Client: The target is the DUF2867 domain-containing protein from Mycolicibacterium agri.

Target sequence: MVLVQRRPVVTTEEWDYADAFAVSIDETDTRSAKEVVLAGAAGVPWWMQLAVGLTHRFVLWLDLSNRSDPQHVLGWDVIAADHDRIQLRAAGPLVDGMLVGRRIPPSTAVLETFVAYRRPVLARMVWTAVAPVHRIVVPQLLRRAATSRADSKTPASLGNEITGGAS

Starting binder: GDEDLEEFEEFVEELFDELEEEFEGADPDDPEEQPILAFAAVLVLIFLIILYFFIKINSRRKSR

In silico complex, binder last:
Amino acid sequence: MVLVQRRPVVTTEEWDYADAFAVSIDETDTRSAKEVVLAGAAGVPWWMQLAVGLTHRFVLWLDLSNRSDPQHVLGWDVIAADHDRIQLRAAGPLVDGMLVGRRIPPSTAVLETFVAYRRPVLARMVWTAVAPVHRIVVPQLLRRAATSRADSKTPASLGNEITGGAS
Amino acid sequence: GDEDLEEFEEFVEELFDELEEEFEGADPDDPEEQPILAFAAVLVLIFLIILYFFIKINSRRKSR
């Protein structure tokens, strides 16, 4: 069973809401932070992927890109990316959001979320409805990311068969 | 099919647990928090009803 744990996160005065979730990943897993996030996003149920996209677009009113290039991930703008970190930003009239995916050696992946309210009353009302959903979706995403890599790995017995000392 | 609805039901159970925790952990420094939480719960319920029917309709066509 893959356990996802919520972790404390230090927010700056710029953000009204912040959270962080962490999952253990296999020490032999060499995926980048971006690849882990994308694997998790693709690994959740199709209806959950749809619900997330609709919520981002129509409930949170985020200005998401339709471009398919390295500067955009799931419609969010890539602010920073390296092997151990992917930082995504999206904003709209209600909220300014930031997602930070991290690989922390040797075997931890973390997803941090930050939200700033651009409309103090309305954004708070909307995010209060979205946040509980978010706090279920993110752990599911991380669990699927960790499990999909483990599922794609050949068990040691099968790996021994494939490597067959013959080569 | 029924597997999509089963996963959705688990999601709903987890979501109600999250909402319950929000009500129990309401910030006492915010006197308006109760109406905001009530509003959020209503929006979540409407969202779940819409999503339920969307899944049910799309799951019926799975057996092609």

Consultant: Every structure and every effect on binding discussed here is computed rather than measured.

Client: In the first trial, would the binder bind better or worse after F8H+E18L?

Consultant: Far worse, the prediction says. In the binder's first helix, F8 lies against target W47, while E18 touches target P132 and I136 and forms a salt bridge with R135. The variant has no reliable placement. Histidine is more polar than phenylalanine and leucine cannot pair with arginine, so either could be responsible.

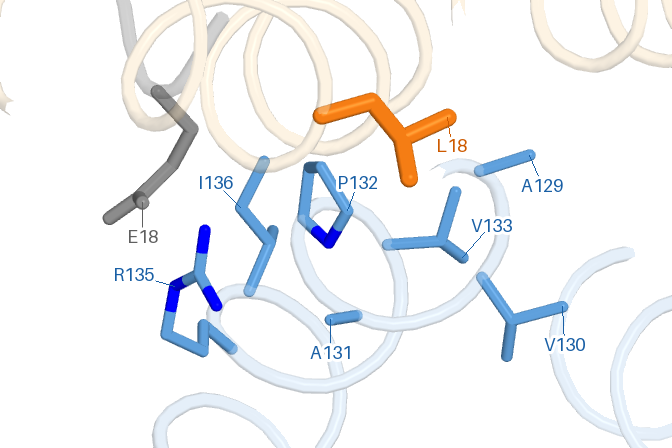
Binder E18L on the earlier pose near target P132, R135 and I136, with the old side chain gray, the new one orange and target residues blue. The close-ups each come from a single predicted structure, whose polar contacts are dashed; the text counts only contacts that most of the models share.

Client: If E22R+L51Q were the only difference from the starting design, would binding remain the same?

Consultant: No, it is predicted to decrease. First-helix E22 loses its salt bridge to target R135, and the arginine only grazes target T128. Second-helix L51 rests on target W47 and A51, which glutamine hardly reaches. Both like-charge repulsion and poorer nonpolar packing are plausible costs.

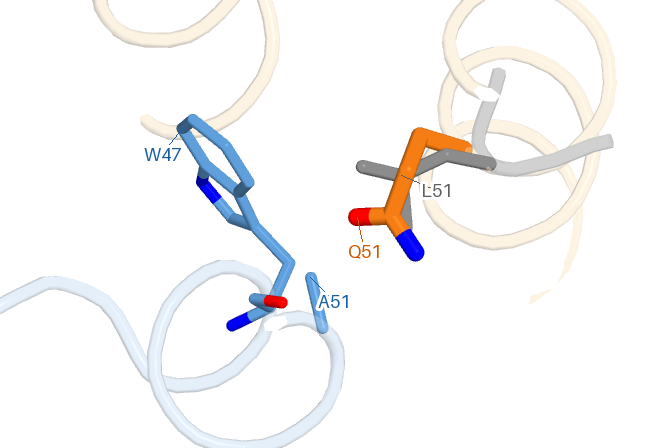
Binder L51Q beside target W47 and A51.

Client: Is I36L+F54T expected to increase affinity for the target?

Consultant: Yes, an increase is expected, and this becomes the current lead. Both sit in the second helix. L36 meets target R124, M125 and T128, just as isoleucine does. T54 trades phenylalanine's packing on target L50 for a faint touch on W46 and L50. The contacts don't explain the gain, though leucine generally suits a helix better than isoleucine.

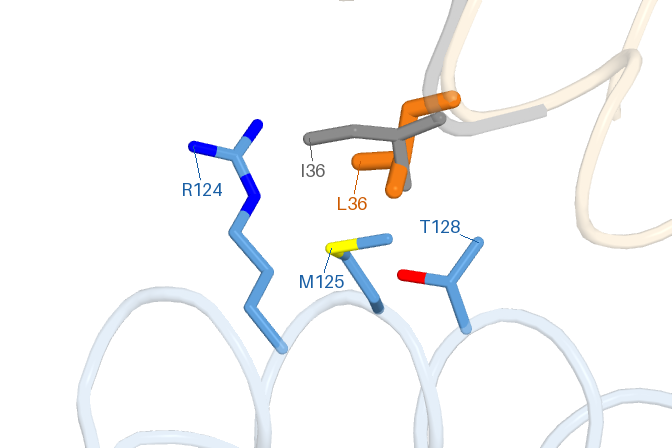
Binder I36L with target R124, M125 and T128.

Client: Would the current lead bind better or worse after F39Y+A40F+L43Y?

Consultant: Far worse, apparently, with no dependable pose predicted. In the lead's second helix, F39 touches target M125, A40 sits against T128 and A129, and L43 also meets A129. Alanine fits where helices approach closely, so a ring at 40 may force them apart, though the tyrosines could also contribute.

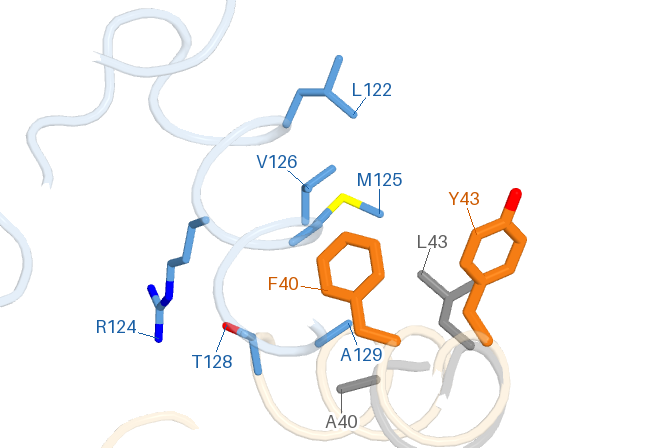
Binder A40F+L43Y laid onto the earlier pose, near target M125, T128 and A129.

Client: With D4R+F11V+N58M as the only difference, would binding stay the same?

Consultant: No, it is predicted to fall sharply, and the pose becomes uncertain. In the lead, first-helix D4 hydrogen-bonds to target W46, F11 spans target W47, M48 and I136, and second-helix N58 leans on W46. Valine is probably too short to cover F11's hydrophobic patch, but its effect cannot be separated from the others.

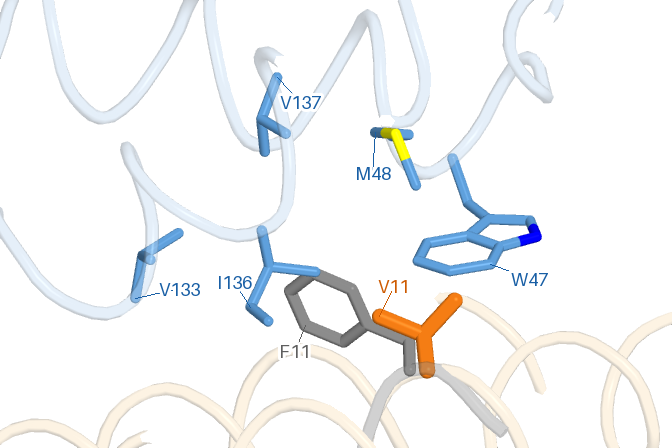
Binder F11V among target W47, M48, V133, I136 and V137.

Client: Is L36F+F47Y expected to raise affinity?

Consultant: No; a large decrease is expected. F36 keeps target R124 and M125 but loses T128. Further along the second helix, Y47 gives up phenylalanine's contact with target V133 and hydrogen-bonds to target T55 and the backbone of A51. New hydrogen bonds need not repay lost packing, particularly when a hydroxyl must shed water to make them.

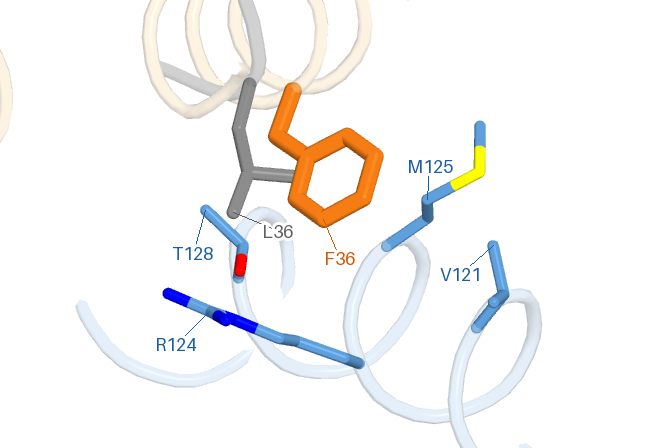
Binder L36F near target V121, R124, M125 and T128.

Client: Would binding be better or worse after D4Q+L43P+V44M?

Consultant: Much worse, by prediction. Q4 shifts the hydrogen bond from target W46 to W47. In the second helix, P43 loses target A129, and M44 only brushes A129 and V133 where valine sits firmly on A129. Binder A40, F47 and L51 also lose contacts, which would fit proline distorting that helix.

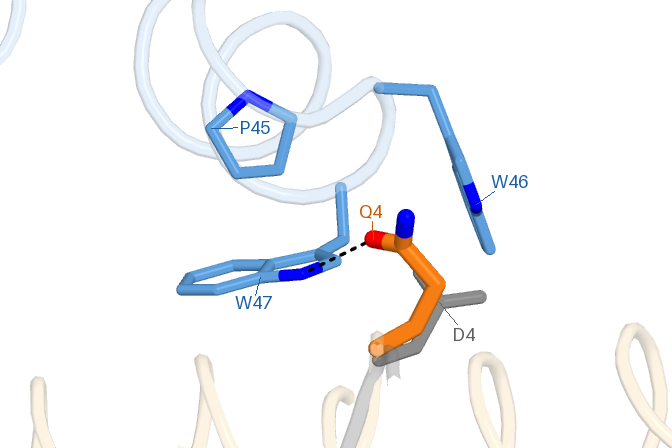
Binder D4Q beside target P45, W46 and W47.

Client: If L15Y+E22L+L36V were the only change, would binding hold steady?

Consultant: No, a steep drop is predicted. First-helix Y15 keeps target P132 and V133 and hydrogen-bonds to the backbone of A129, but loses I136. L22 touches target P132 and R135 without the salt bridge, while V36 retains leucine's partners. Binder E33 gains a salt bridge to target R124, but F11 and A40 lose some packing, suggesting a shifted fit.

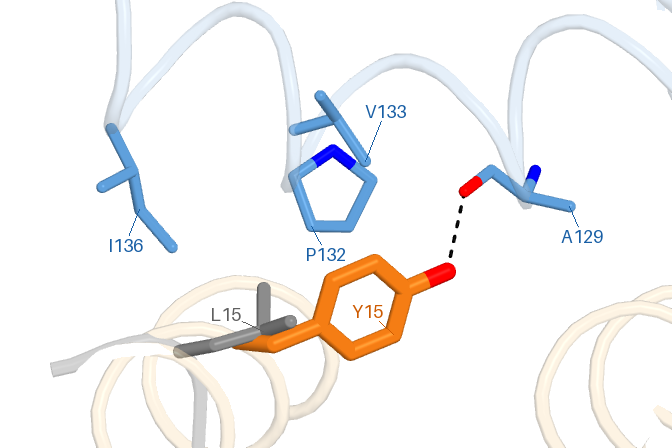
Binder L15Y with target A129, P132, V133 and I136.

Client: Should L36S+A40G be expected to increase affinity?

Consultant: No; it is expected to fall a long way. S36 loses target R124, and G40 loses T128 and scarcely reaches A129. Binder F47 and L51 shed contacts too, although F11 gains target V137. Shrinking both side chains probably leaves the interface underfilled, and glycine also tends to loosen a helix.

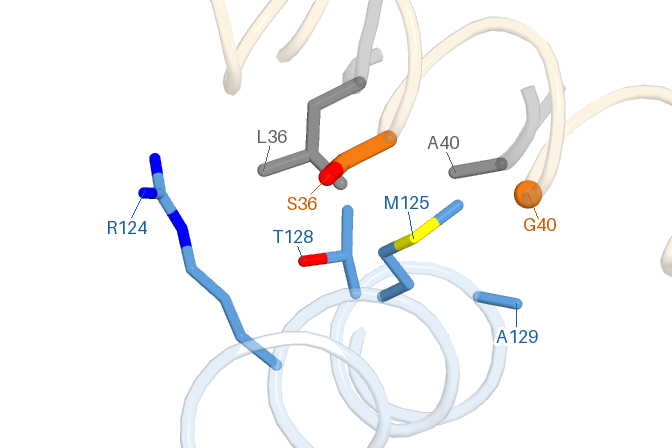
Binder L36S+A40G facing target R124, M125, T128 and A129.

Client: Would the binder do better or worse with E14F+L51V+N58W?

Consultant: Neither, predicted binding is similar, so the lead stands. First-helix F14 touches target I136 as glutamate does, and W58 takes over asparagine's contact with target W46. V51 keeps target W47 but loses A51, while binder F11 gains V137. These positions seem tolerant, unless gains and losses cancel.

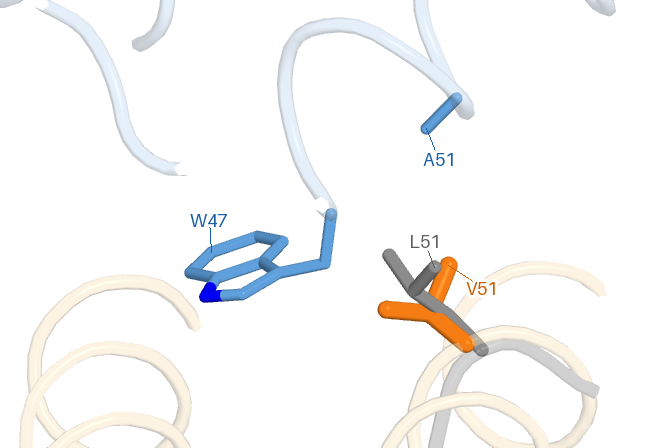
Binder L51V beside target W47 and A51.

Client: With only E7W+E22Y changed, would binding remain the same?

Consultant: No, the prediction is a large decrease. In the lead's first helix, E7 forms a salt bridge with target R144, as E22 does with R135. W7 instead lies against target P45 and R144, and Y22 against T128, P132 and R135. The rings find more surface, but apparently cannot replace the charge pairing.

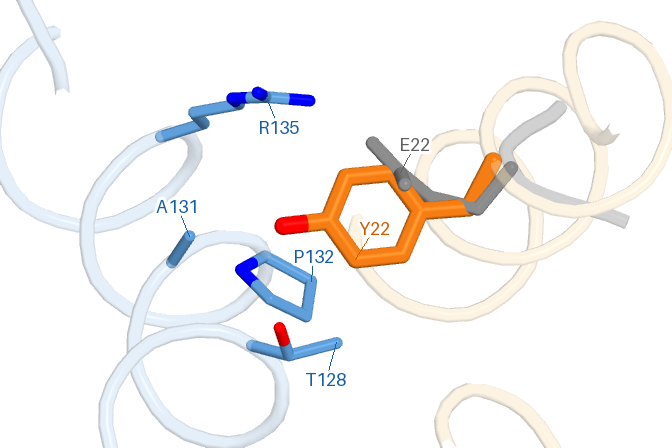
Binder E22Y near target T128, A131, P132 and R135.

Client: Is E18W+E22Q expected to improve affinity?

Consultant: No; a large loss is expected, with no trustworthy pose. Both glutamates pair with target R135, and E18 also lies against P132. Glutamine has glutamate's length without its charge, and tryptophan adds considerable bulk. Leaving R135 without an acidic partner is a likely cause, though crowding may contribute.

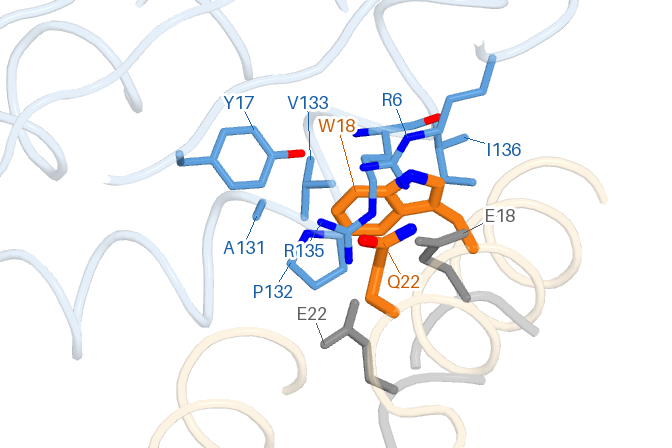
Binder E18W+E22Q laid onto the earlier pose, near target P132, R135 and I136.

Client: Would binding be better or worse after E7D+F8E+F39L?

Consultant: Far worse, apparently; the predicted complex has no settled arrangement. Aspartate shortens the side chain reaching target R144, glutamate replaces the ring against target W47 with a charge, and leucine removes the ring on target M125. I suspect F8E most, since an acid suits a tryptophan face poorly, but it isn't tested alone.

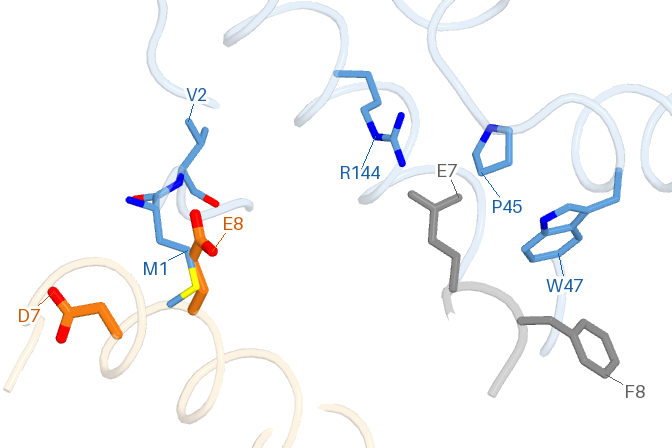
Binder F8E+E7D laid onto the earlier pose, near target P45, W47 and R144.

Client: If D4A+L43R were the only difference, would binding be unchanged?

Consultant: No, it is predicted to weaken greatly, again without a credible pose. Alanine cannot make D4's hydrogen bond to target W46. Arginine puts a long, charged side chain where leucine meets the small, nonpolar target A129. Either could unseat the binder.

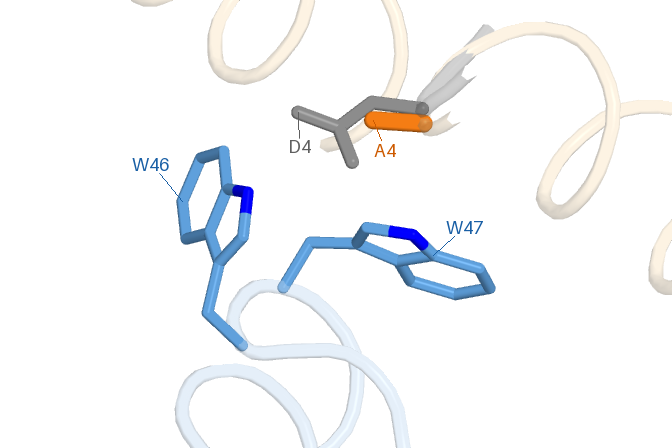
Binder D4A beside target W46 and W47.

Client: Is V12A+L15I+R60E expected to increase affinity?

Consultant: Yes, an increase is expected, making this the current lead. First-helix position 12 and second-helix position 60 have no lasting target contact before or after. I15 keeps target V133 and I136 but releases P132. Binder F11 gains target V137 and V44 gains V133, while D4 stops packing against W46. The hydrophobic center may settle more snugly, but no single replacement can take the credit.

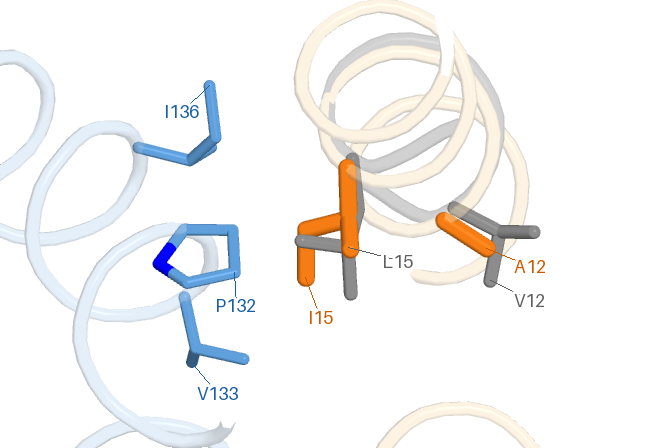
Binder L15I+V12A with target P132, V133 and I136.

Client: Would this lead bind better or worse after F11Y+L36A+I55E?

Consultant: Far worse in the prediction, which finds no convincing pose. Tyrosine brings a hydroxyl into F11's nonpolar site among target W47, M48, I136 and V137. Alanine removes most of L36's reach toward target R124, M125 and T128, and second-helix E55 puts a charge where isoleucine covers target W47. Each plausibly harms packing.

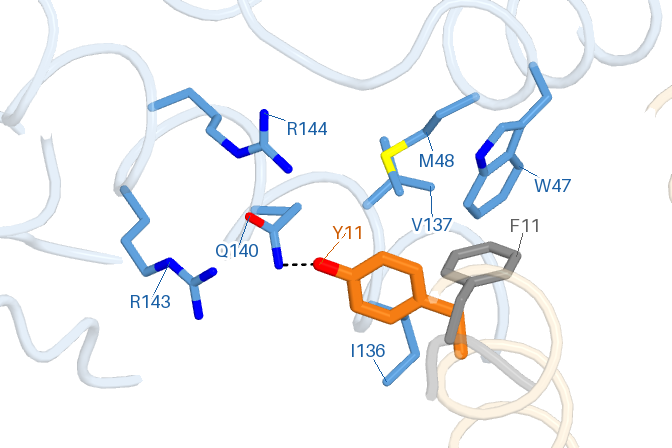
Binder F11Y among target W47, M48, I136, V137 and Q140.

Client: If E3P+N58D were the only difference, would binding remain the same?

Consultant: Yes, it is predicted to stay about the same, so neither is kept. Position 3 makes no persistent target contact with either residue, and proline is often tolerated at a helix's start. D58 rests on target W46 like the similarly sized asparagine, and binder T54 now packs there too.

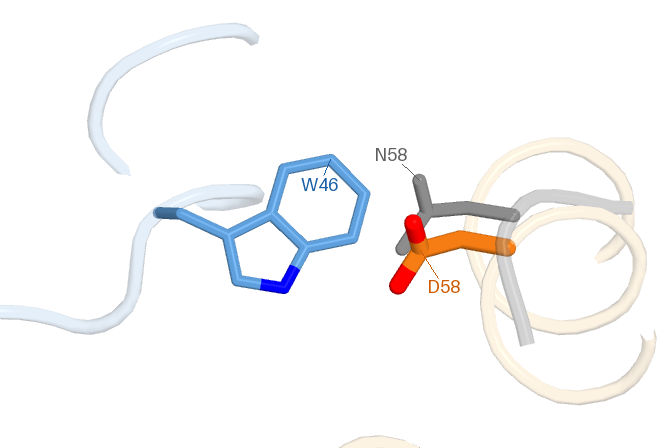
Binder N58D beside target W46.

Client: Is F8V+L36W expected to increase affinity?

Consultant: No; a large decrease is expected, and no reliable pose emerges. Valine offers target W47 much less surface than phenylalanine, while tryptophan may overfill leucine's place against target R124, M125 and T128.

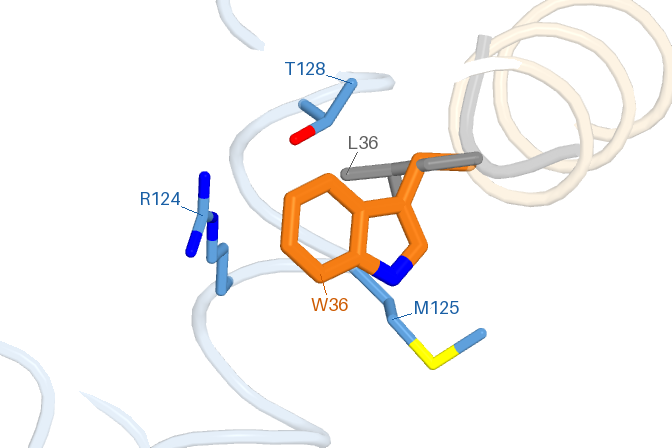
Binder L36W with target R124, M125 and T128.

Client: Would the current lead bind better or worse after E33A+L43A+N58D?

Consultant: Better, by prediction, and all three replacements are kept. Second-helix position 33 has no stable target contact either way. A43 only skims target A129, where leucine packs. D58 keeps asparagine's contact with target W46, and binder T54 settles against it too. Since N58D changes little alongside E3P, the helix-favoring alanines may be responsible, but the contacts don't account for the gain.

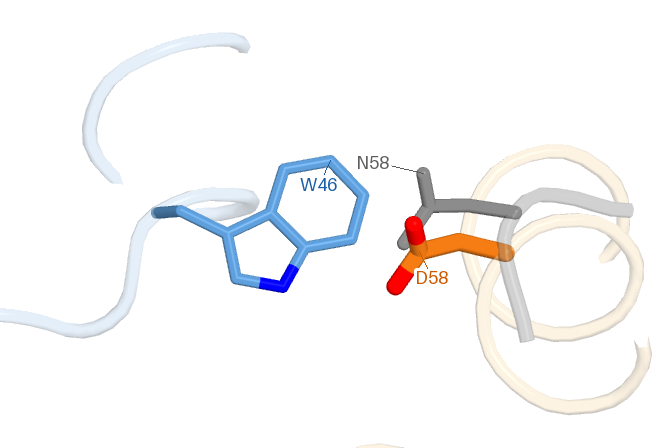
Binder N58D next to target W46.

Client: Which design comes out best overall?

Consultant: The one carrying I36L+F54T, V12A+L15I+R60E and E33A+L43A+N58D. Predicted to bind far better than the start, with a confident interface, it reads: GDEDLEEFEEFAEEIFDELEEEFEGADPDDPEAQPLLAFAAVAVLIFLIILYFTIKIDSERKSR

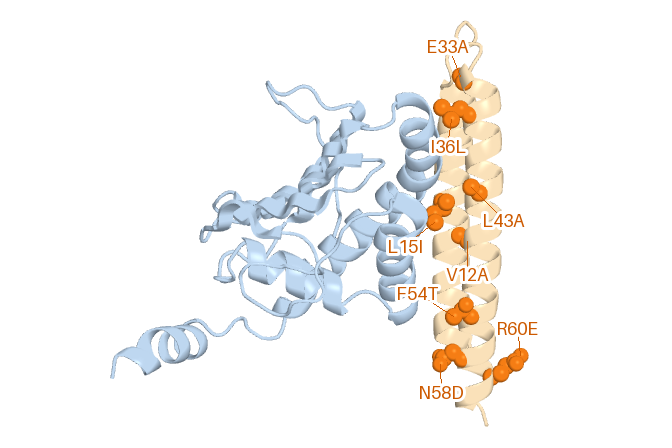
The final complex, with the target pale blue, the binder pale orange and side chains that differ from the start as orange spheres.

Client: What does this target want from a binder?

Consultant: The predictions favor a hydrophobic center: binder F8 and F11 on target W47, with F11 and I15 covering I136 and nearby valines. The second helix contributes medium-sized L36 and small A40 against target T128, supported by nonpolar F39, V44, F47, L51 and I55. Around that center the predictions favor acids, with binder E18 and E22 at target R135, E7 at R144, D30 and E32 at R124, and D4 hydrogen-bonding to W46. Positions 14 and 58 look more forgiving, and alanine suffices at 43. The predictions disfavor removing those acids, shrinking or adding polarity to the central rings, moving far from leucine at 36, and placing bulk, charge or helix breakers at 40 and 43. Because the replacements come in groups, these preferences remain inferences.